The binding site on this actinomycete methylated-DNA–protein-cysteine methyltransferase poses a mixed chemical problem. A helix presents charged arginine and glutamate side chains alongside a small alanine and, farther along, exposed aromatic rings, so a partner meets both polar and greasy surfaces within a few turns.

Target sequence: MRLLVSSPVGALGVHVEAGTVVGVRFGATAGTSEPHPVRDELNAYFAGALTSFTTPMEFRGGSAFERAVWAEIAQIPYGETVTYGQIATALGDPGAARAVGTACNHNPLPVVVACHRVVGAGGKMVGFGGGLDRKRRLLELEARVTFQRSWG

Starting minibinder sequence: MKEIDRLEFYRFLIRVKRSADRGGISPSDRRKFRKEALAYLELSDEFDDEEVKELEKVLKLIR

Here is the predicted structure of the unmutated complex.
């Protein structure tokens, strides 16, 4: 099943197999509008009402290194960021920051696995598989919601 | 033309709020935060009404 989901960062294509999300891509032009829990969560995320996705997800493909990077990215809390170097260090290879960046750009599940939360030193946006404008928009949403929630 | 980074704007607002919540803002930090907040306020025509209101909330913390 392929869903077409409208969003502030353009239409998202979401590939679902047996209730599990197995792909997300930006700039989709085709897909069904059928109800689905992941559509509800994406709508809530972009409305600022959801900070954690609960829909089942599965990485289909990727090297052992890429899967390790994506698993580490999945642990980054909403509204927080980590650097490529911090992920490289967490994986036991502190010299691998460039390779981490490449793995982030290959993330098959952007938005739901939040590779936009990985940044360069000093918060610098270096790359993103969906383009830096989309990365900025995702980070702005999360920062705005974080601020708003700090006031109750 | 160099545009105000809204991501950095909200990160600034978060920093001030967290500092206030940690038991108060030192006089030195208050001066620094106030200077940065007033710089954003001078550019308020580039922000929507809600963003201006959010900035004004932060200004009250650092008065």
């Amino acid at each position: 099943m392929r869903l077409l989901v409208s969003s502030p960062v353009g239409a998202l294509g979401v590939h679902v197999e047996a209730g599990t999300v197995v792909g997300v891509r930006f700039g989709a032009t085709a897909g069904t509008s059928e109800p689905h829990p992941v559509r509800d969560e994406l709508n809530a995320y972009f409305a600022g009402a959801l900070t954690s996705f609960t829909t089942p997800m599965e990485f289909r493909g990727g090297s052992a290194f890429e899967r390790a990077v994506w698993a580490e990215i999945a642990q980054i809390p909403y509204g927080e960021t980590v650097t490529y170097g911090q992920i490289a260090t967490a994986l036991g290879d502190p010299g691998a920051a460039r390779a981490v960046g490449t793995a982030c750009n290959h993330n098959p599940l952007p938005v739901v696995v939040a590779c936009h939360r990985v940044v360069g030193a000093g918060g610098k946006m270096v790359g993103f598989g969906g383009g830096l404008d989309r990365k900025r928009r995702l980070l702005e949403l999360e920062a705005r919601v974080t601020f708003q929630r700090s006031w109750g | 033309m160099k545009e105000i980074d809204r991501l950095e704007f909200y990160r600034f607002l978060i920093r001030v709020k967290r500092s206030a919540d940690r038991g108060g803002i030192s006089p030195s930090d208050r001066r620094k935060f106030r200077k940065e907040a007033l710089a954003y306020l001078e550019l308020s025509d580039e922000f929507d009404d809600e963003e201006v209101k959010e900035l004004e909330k932060v200004l009250k913390l650092i008065r």

The binder has 63 residues and faces the site with its first and third helices; every residue numbered above 63 here belongs to the target. All structures and outcomes come from computational prediction, and none has been confirmed by experiment. Each design is compared with the working design, the best one up to that point.

The first design combines E3D, I14V and K57M. Binder Glu3 has no lasting contact, Ile14 rests against target Ala143, Thr146 and Phe147, and Lys57 lies on Trp151. Predicted affinity increases, and all three swaps are kept. Val14 retains Thr146 and Phe147, Met57 stays on Trp151, and Asp3 has no steady partner. Uncharged methionine may suit the indole ring better, although no swap is isolated.

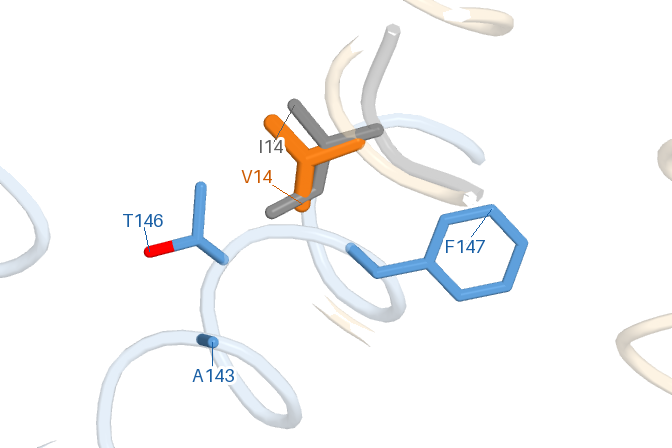
I14V beside Ala143, Thr146 and Phe147, with the old side chain in gray, the new one in orange and target residues in blue. Throughout, dashed lines are the polar contacts of just the one model drawn; the text counts only contacts that most of the models share.

E54D shortens a third-helix glutamate that lies against target Phe147 and hydrogen-bonds to Gln148. Predicted affinity is essentially unchanged, so Glu54 stays. Aspartate preserves both interactions. Binder Tyr10 and Glu51 gain polar contacts with Arg144, but Glu51 also approaches the like-charged Glu140, which may offset them.

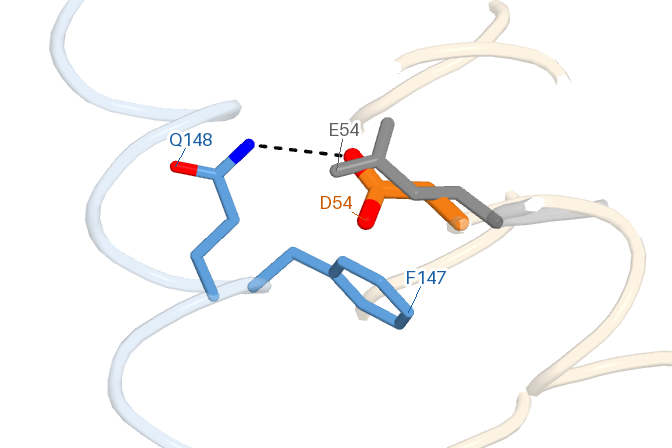
E54D beside target Phe147 and Gln148.

R6N, R11G and L13W all alter the first helix, where Arg6 leans on target Glu140, Leu13 meets Phe147, and Arg11 grazes a patch including Val119, Gly123 and Ala143. The result is a far poorer predicted binder and is discarded. No reliable binding arrangement emerges. Glycine may destabilize the helix, or tryptophan may crowd Phe147.

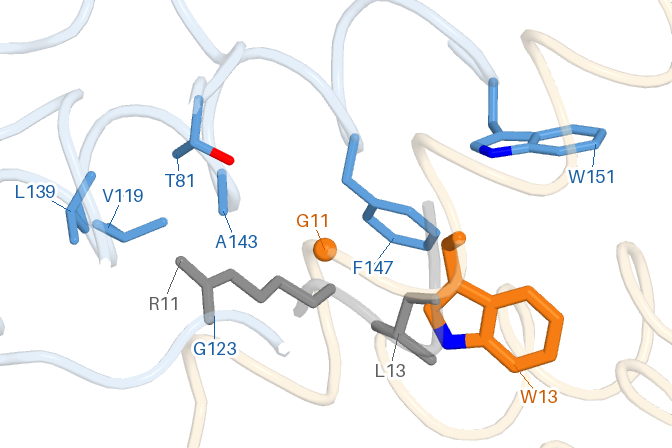
R11G and L13W with target residues including Gly123, Ala143, Phe147 and Trp151.

The next design pairs R11D, at that lightly touching arginine, with K2N and L43I, at positions lacking steady contacts. These swaps are expected to reduce affinity and are dropped. Asp11 only brushes target Ala143. Aspartate's charge or weak helix preference could be responsible, as could either accompanying swap.

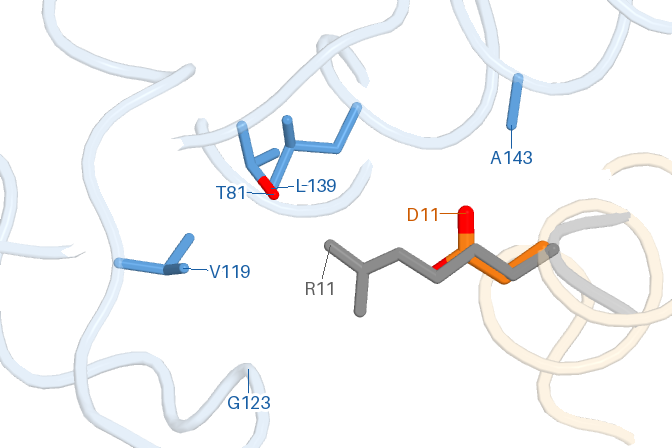
R11D near target Thr81, Val119, Gly123, Leu139 and Ala143.

R11Y replaces the same arginine, while K17L replaces a lysine that contacts target Phe147, Ser150 and Trp151 and hydrogen-bonds to the Ser150 backbone. Predicted affinity decreases sharply, and the working design stands. Tyr11 settles on Ala143, and Leu17 keeps the packing but cannot form the hydrogen bond. That loss is a plausible cause, though tyrosine's bulk may also contribute.

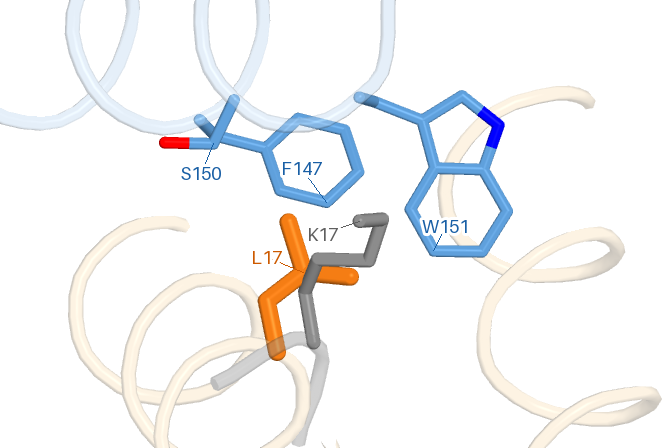
K17L beside target Phe147, Ser150 and Trp151.

I4Q changes a first-helix isoleucine with no persistent target contact. This is a better predicted binder and becomes the working design. Gln4 only skims target Arg136, but binder Arg6 gains a salt bridge with Glu140, and Arg11 a hydrogen bond to the Gly123 backbone. The benefit may therefore be indirect, arising from how the helix sits.

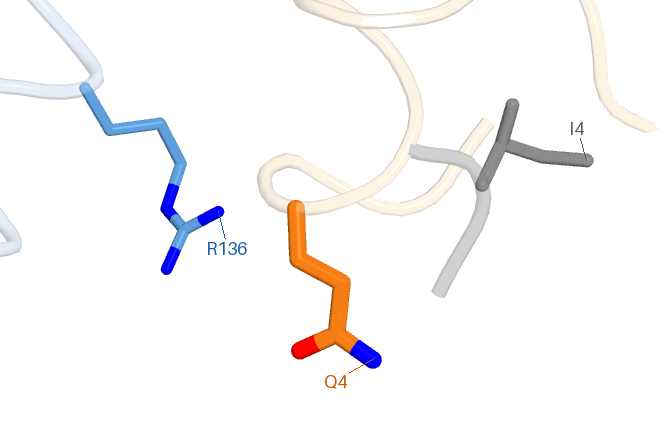
I4Q near target Arg136, with the old binder overlaid on the new pose.

R6K alters the arginine now paired with target Glu140, and L55F a third-helix leucine without a steady partner. The pair is expected to enhance affinity, and both carry forward. Lys6 rests on Glu140 without the salt bridge, and Phe55 makes no regular contact, so these contacts do not explain the gain.

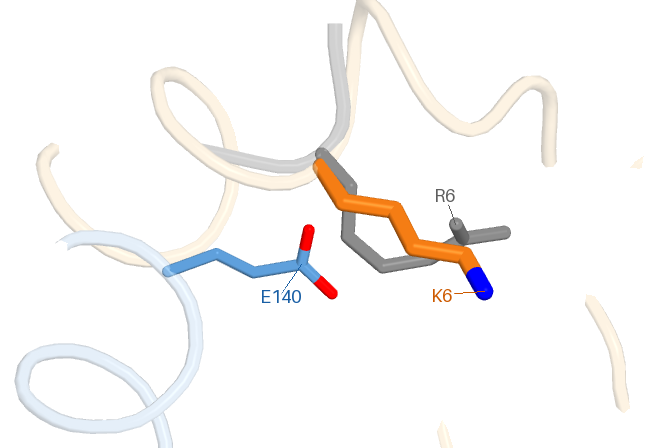
R6K beside target Glu140.

Y10L and L13V shrink the tyrosine covering target Ala143 and Arg144 and the leucine on Phe147. Predicted affinity decreases greatly, and neither is retained. The binder cannot be placed with confidence. Smaller side chains probably leave the middle of the interface underfilled, but their effects are not separated.

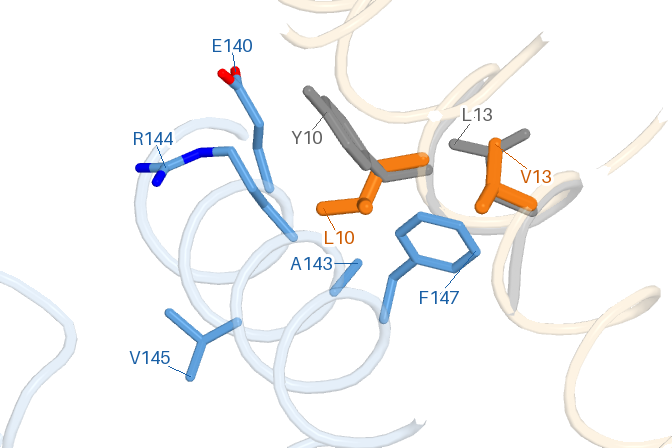
Y10L and L13V overlaid on the earlier design's pose, near target residues including Ala143, Arg144 and Phe147.

Another design joins K2N and E42A, neither at a contact position, to E54D at the glutamate on target Phe147 and Gln148. It is a poorer predicted binder and is set aside. Asp54 keeps both partners, while Gln4 gains contacts with Arg136 and Tyr10 with Phe147, leaving the decline unexplained. Since E54D alone was neutral earlier, suspicion falls on the other swaps.

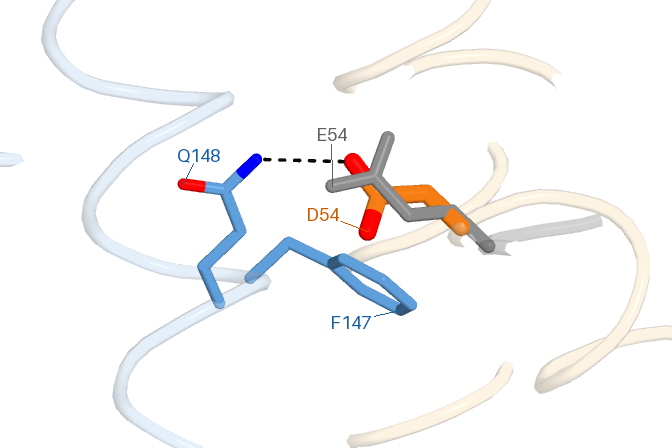
E54D with target Phe147 and Gln148.

D5E, R11Q and E54D change a noncontacting aspartate, the arginine bonded to target Gly123, and the glutamate bonded to Gln148. Predicted affinity holds about level, and the working design is unchanged. Gln11 loses the backbone bond and merely grazes Ala143, Asp54 keeps its contacts, and Tyr10 reaches Phe147. The Gly123 bond thus appears dispensable, unless the other changes compensate.

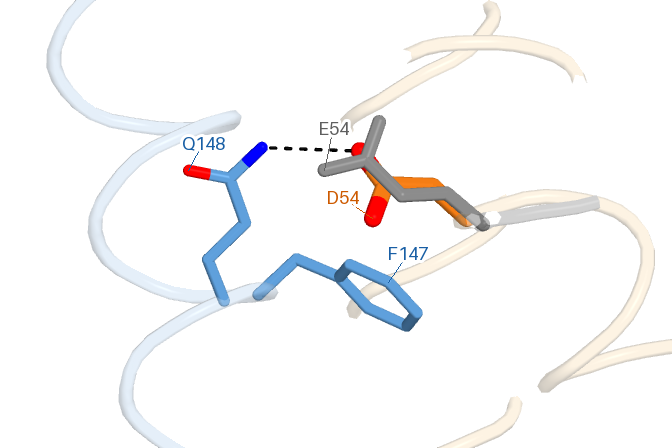
E54D next to target Phe147 and Gln148.

D5E, S28G and V52R affect one residue in each helix, none in steady contact with the target. The design is a comparable predicted binder and is not adopted. The replacements also make no lasting contact, which probably accounts for the tolerance.

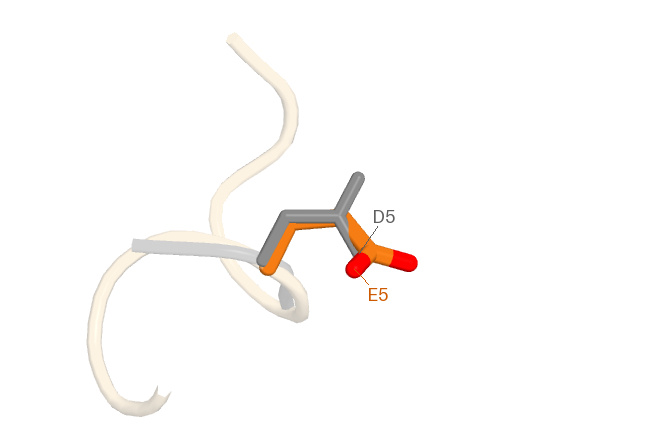
D5E, with no target residue close enough to be drawn.

A39K and R63A, at noncontacting positions, accompany E54D at the glutamate facing target Phe147 and Gln148. Little change in affinity is expected, and none is kept. Asp54 again preserves its interactions and Tyr10 adds Phe147, while Lys39 and Ala63 remain unengaged. Either acid seems able to serve at position 54.

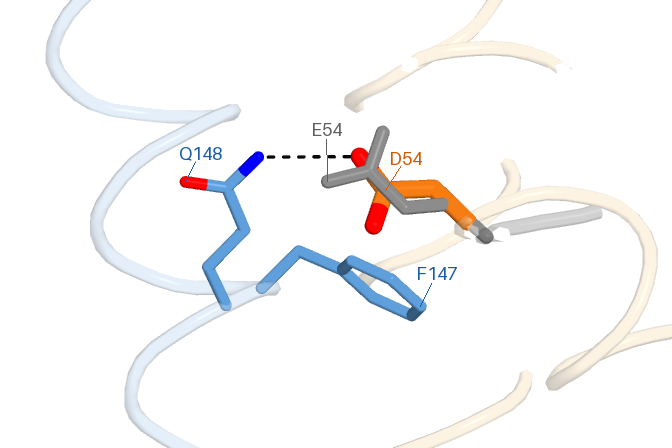
E54D alongside target Phe147 and Gln148.

Y10Q alone replaces the ring lying over target Ala143 and Arg144. This swap is expected to reduce affinity severely and is rejected. As in the design containing Leu10, no dependable pose is found. A broad aromatic face probably covers the small alanine and the arginine's aliphatic stem in a way glutamine cannot.

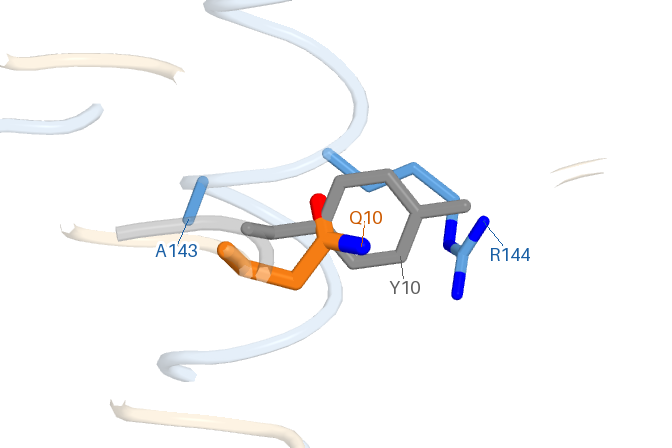
Y10Q beside target Ala143 and Arg144.

A39K by itself changes a second-helix alanine with no regular target partner. Predicted affinity stays much the same, and Ala39 remains. Lysine finds no partner either, suggesting that its charge lies too far from the site to matter.

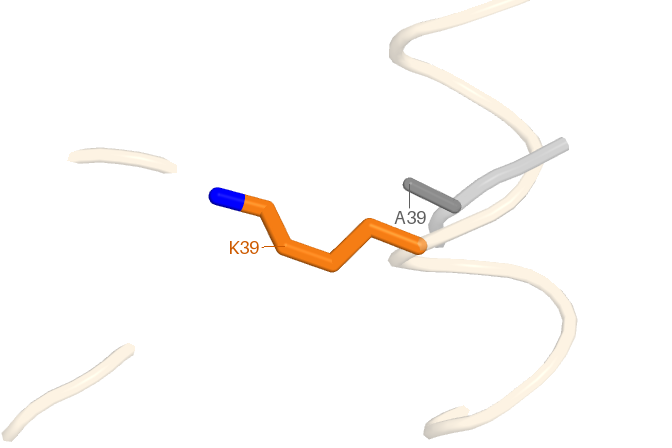
A39K, with no target residue near enough to show.

R11Q revisits the arginine bonded to the target Gly123 backbone, together with K60A at a noncontacting lysine. The outcome is a similar predicted binder, so the working design stands. Gln11 brushes Ala143, Ala60 has no steady contact, and a salt bridge that binder Asp3 makes with Arg137 in the working design disappears. Neither lost polar link appears essential.

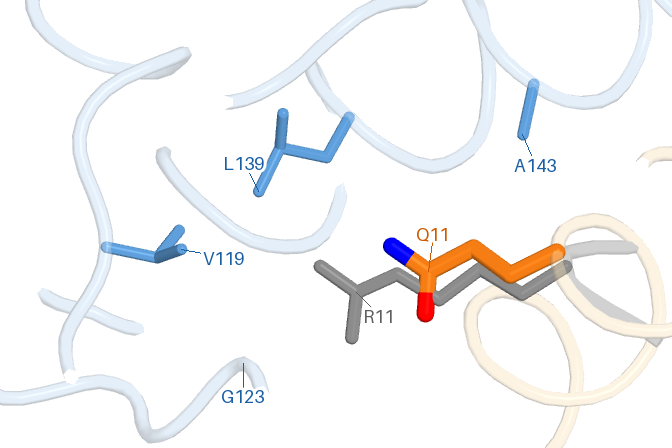
R11Q near target Val119, Gly123, Leu139 and Ala143.

D3K, K6R and E54D change the aspartate paired with target Arg137, the lysine on Glu140, and the glutamate on Phe147 and Gln148. Predicted affinity decreases steeply, and the swaps are dropped. Lys3 keeps a backbone hydrogen bond to Arg136 but loses the salt bridge, while Arg6 and Asp54 retain their partners. Tyr10 and Glu51 gain contacts with Arg144. Because losing that bridge was tolerated before, repulsion between Lys3 and the target arginines is a likelier cause, possibly compounded by the return to Arg6.

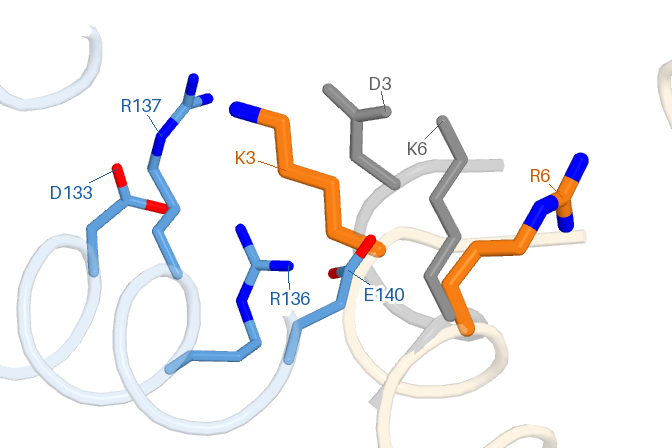
D3K and K6R near target Asp133, Arg136, Arg137 and Glu140.

The best design overall carries E3D, I4Q, R6K, I14V, L55F and K57M. It is a far better predicted binder than the starting sequence, and its interface is modelled with confidence.

Final sequence: MKDQDKLEFYRFLVRVKRSADRGGISPSDRRKFRKEALAYLELSDEFDDEEVKEFEMVLKLIR

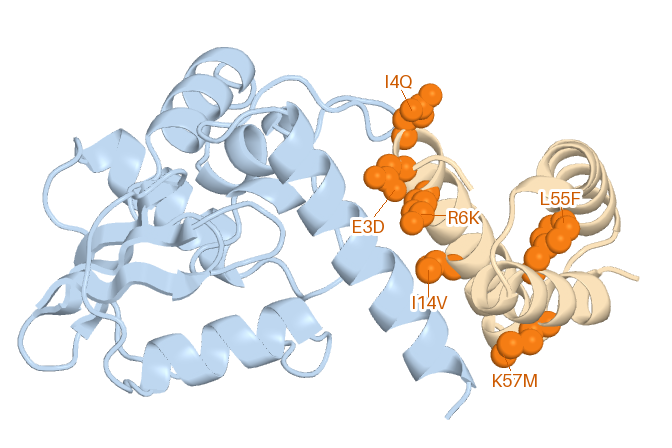
The whole final complex, with the target in pale blue, the binder in pale orange and side chains that differ from the start as orange spheres.

The predictions favor a binder that covers the target helix with nonpolar side chains and borders them with polar ones. The clearest preference is for aromatic Tyr10 over target Ala143 and Arg144. Binder Leu7 supplies aliphatic packing around Met125 and Leu139; Leu13, Val14 and Val58 surround Phe147; and Met57 and Leu61 cover Trp151, although positions 7, 58 and 61 were never varied. Around this core, the favored pattern is an acid at position 3 near Arg137, glutamine at 4, lysine at 6 on Glu140, lysine at 17 reaching the Ser150 backbone, and either acid at 54 for Gln148. Position 11 accepts arginine or glutamine.

The predictions argue most directly against removing the Tyr10 ring. With less certainty, because the swaps came in groups, they also disfavor a positive charge at position 3, asparagine at 2 or 6, glycine, aspartate or tyrosine at 11, tryptophan or valine at 13, and leucine at 17.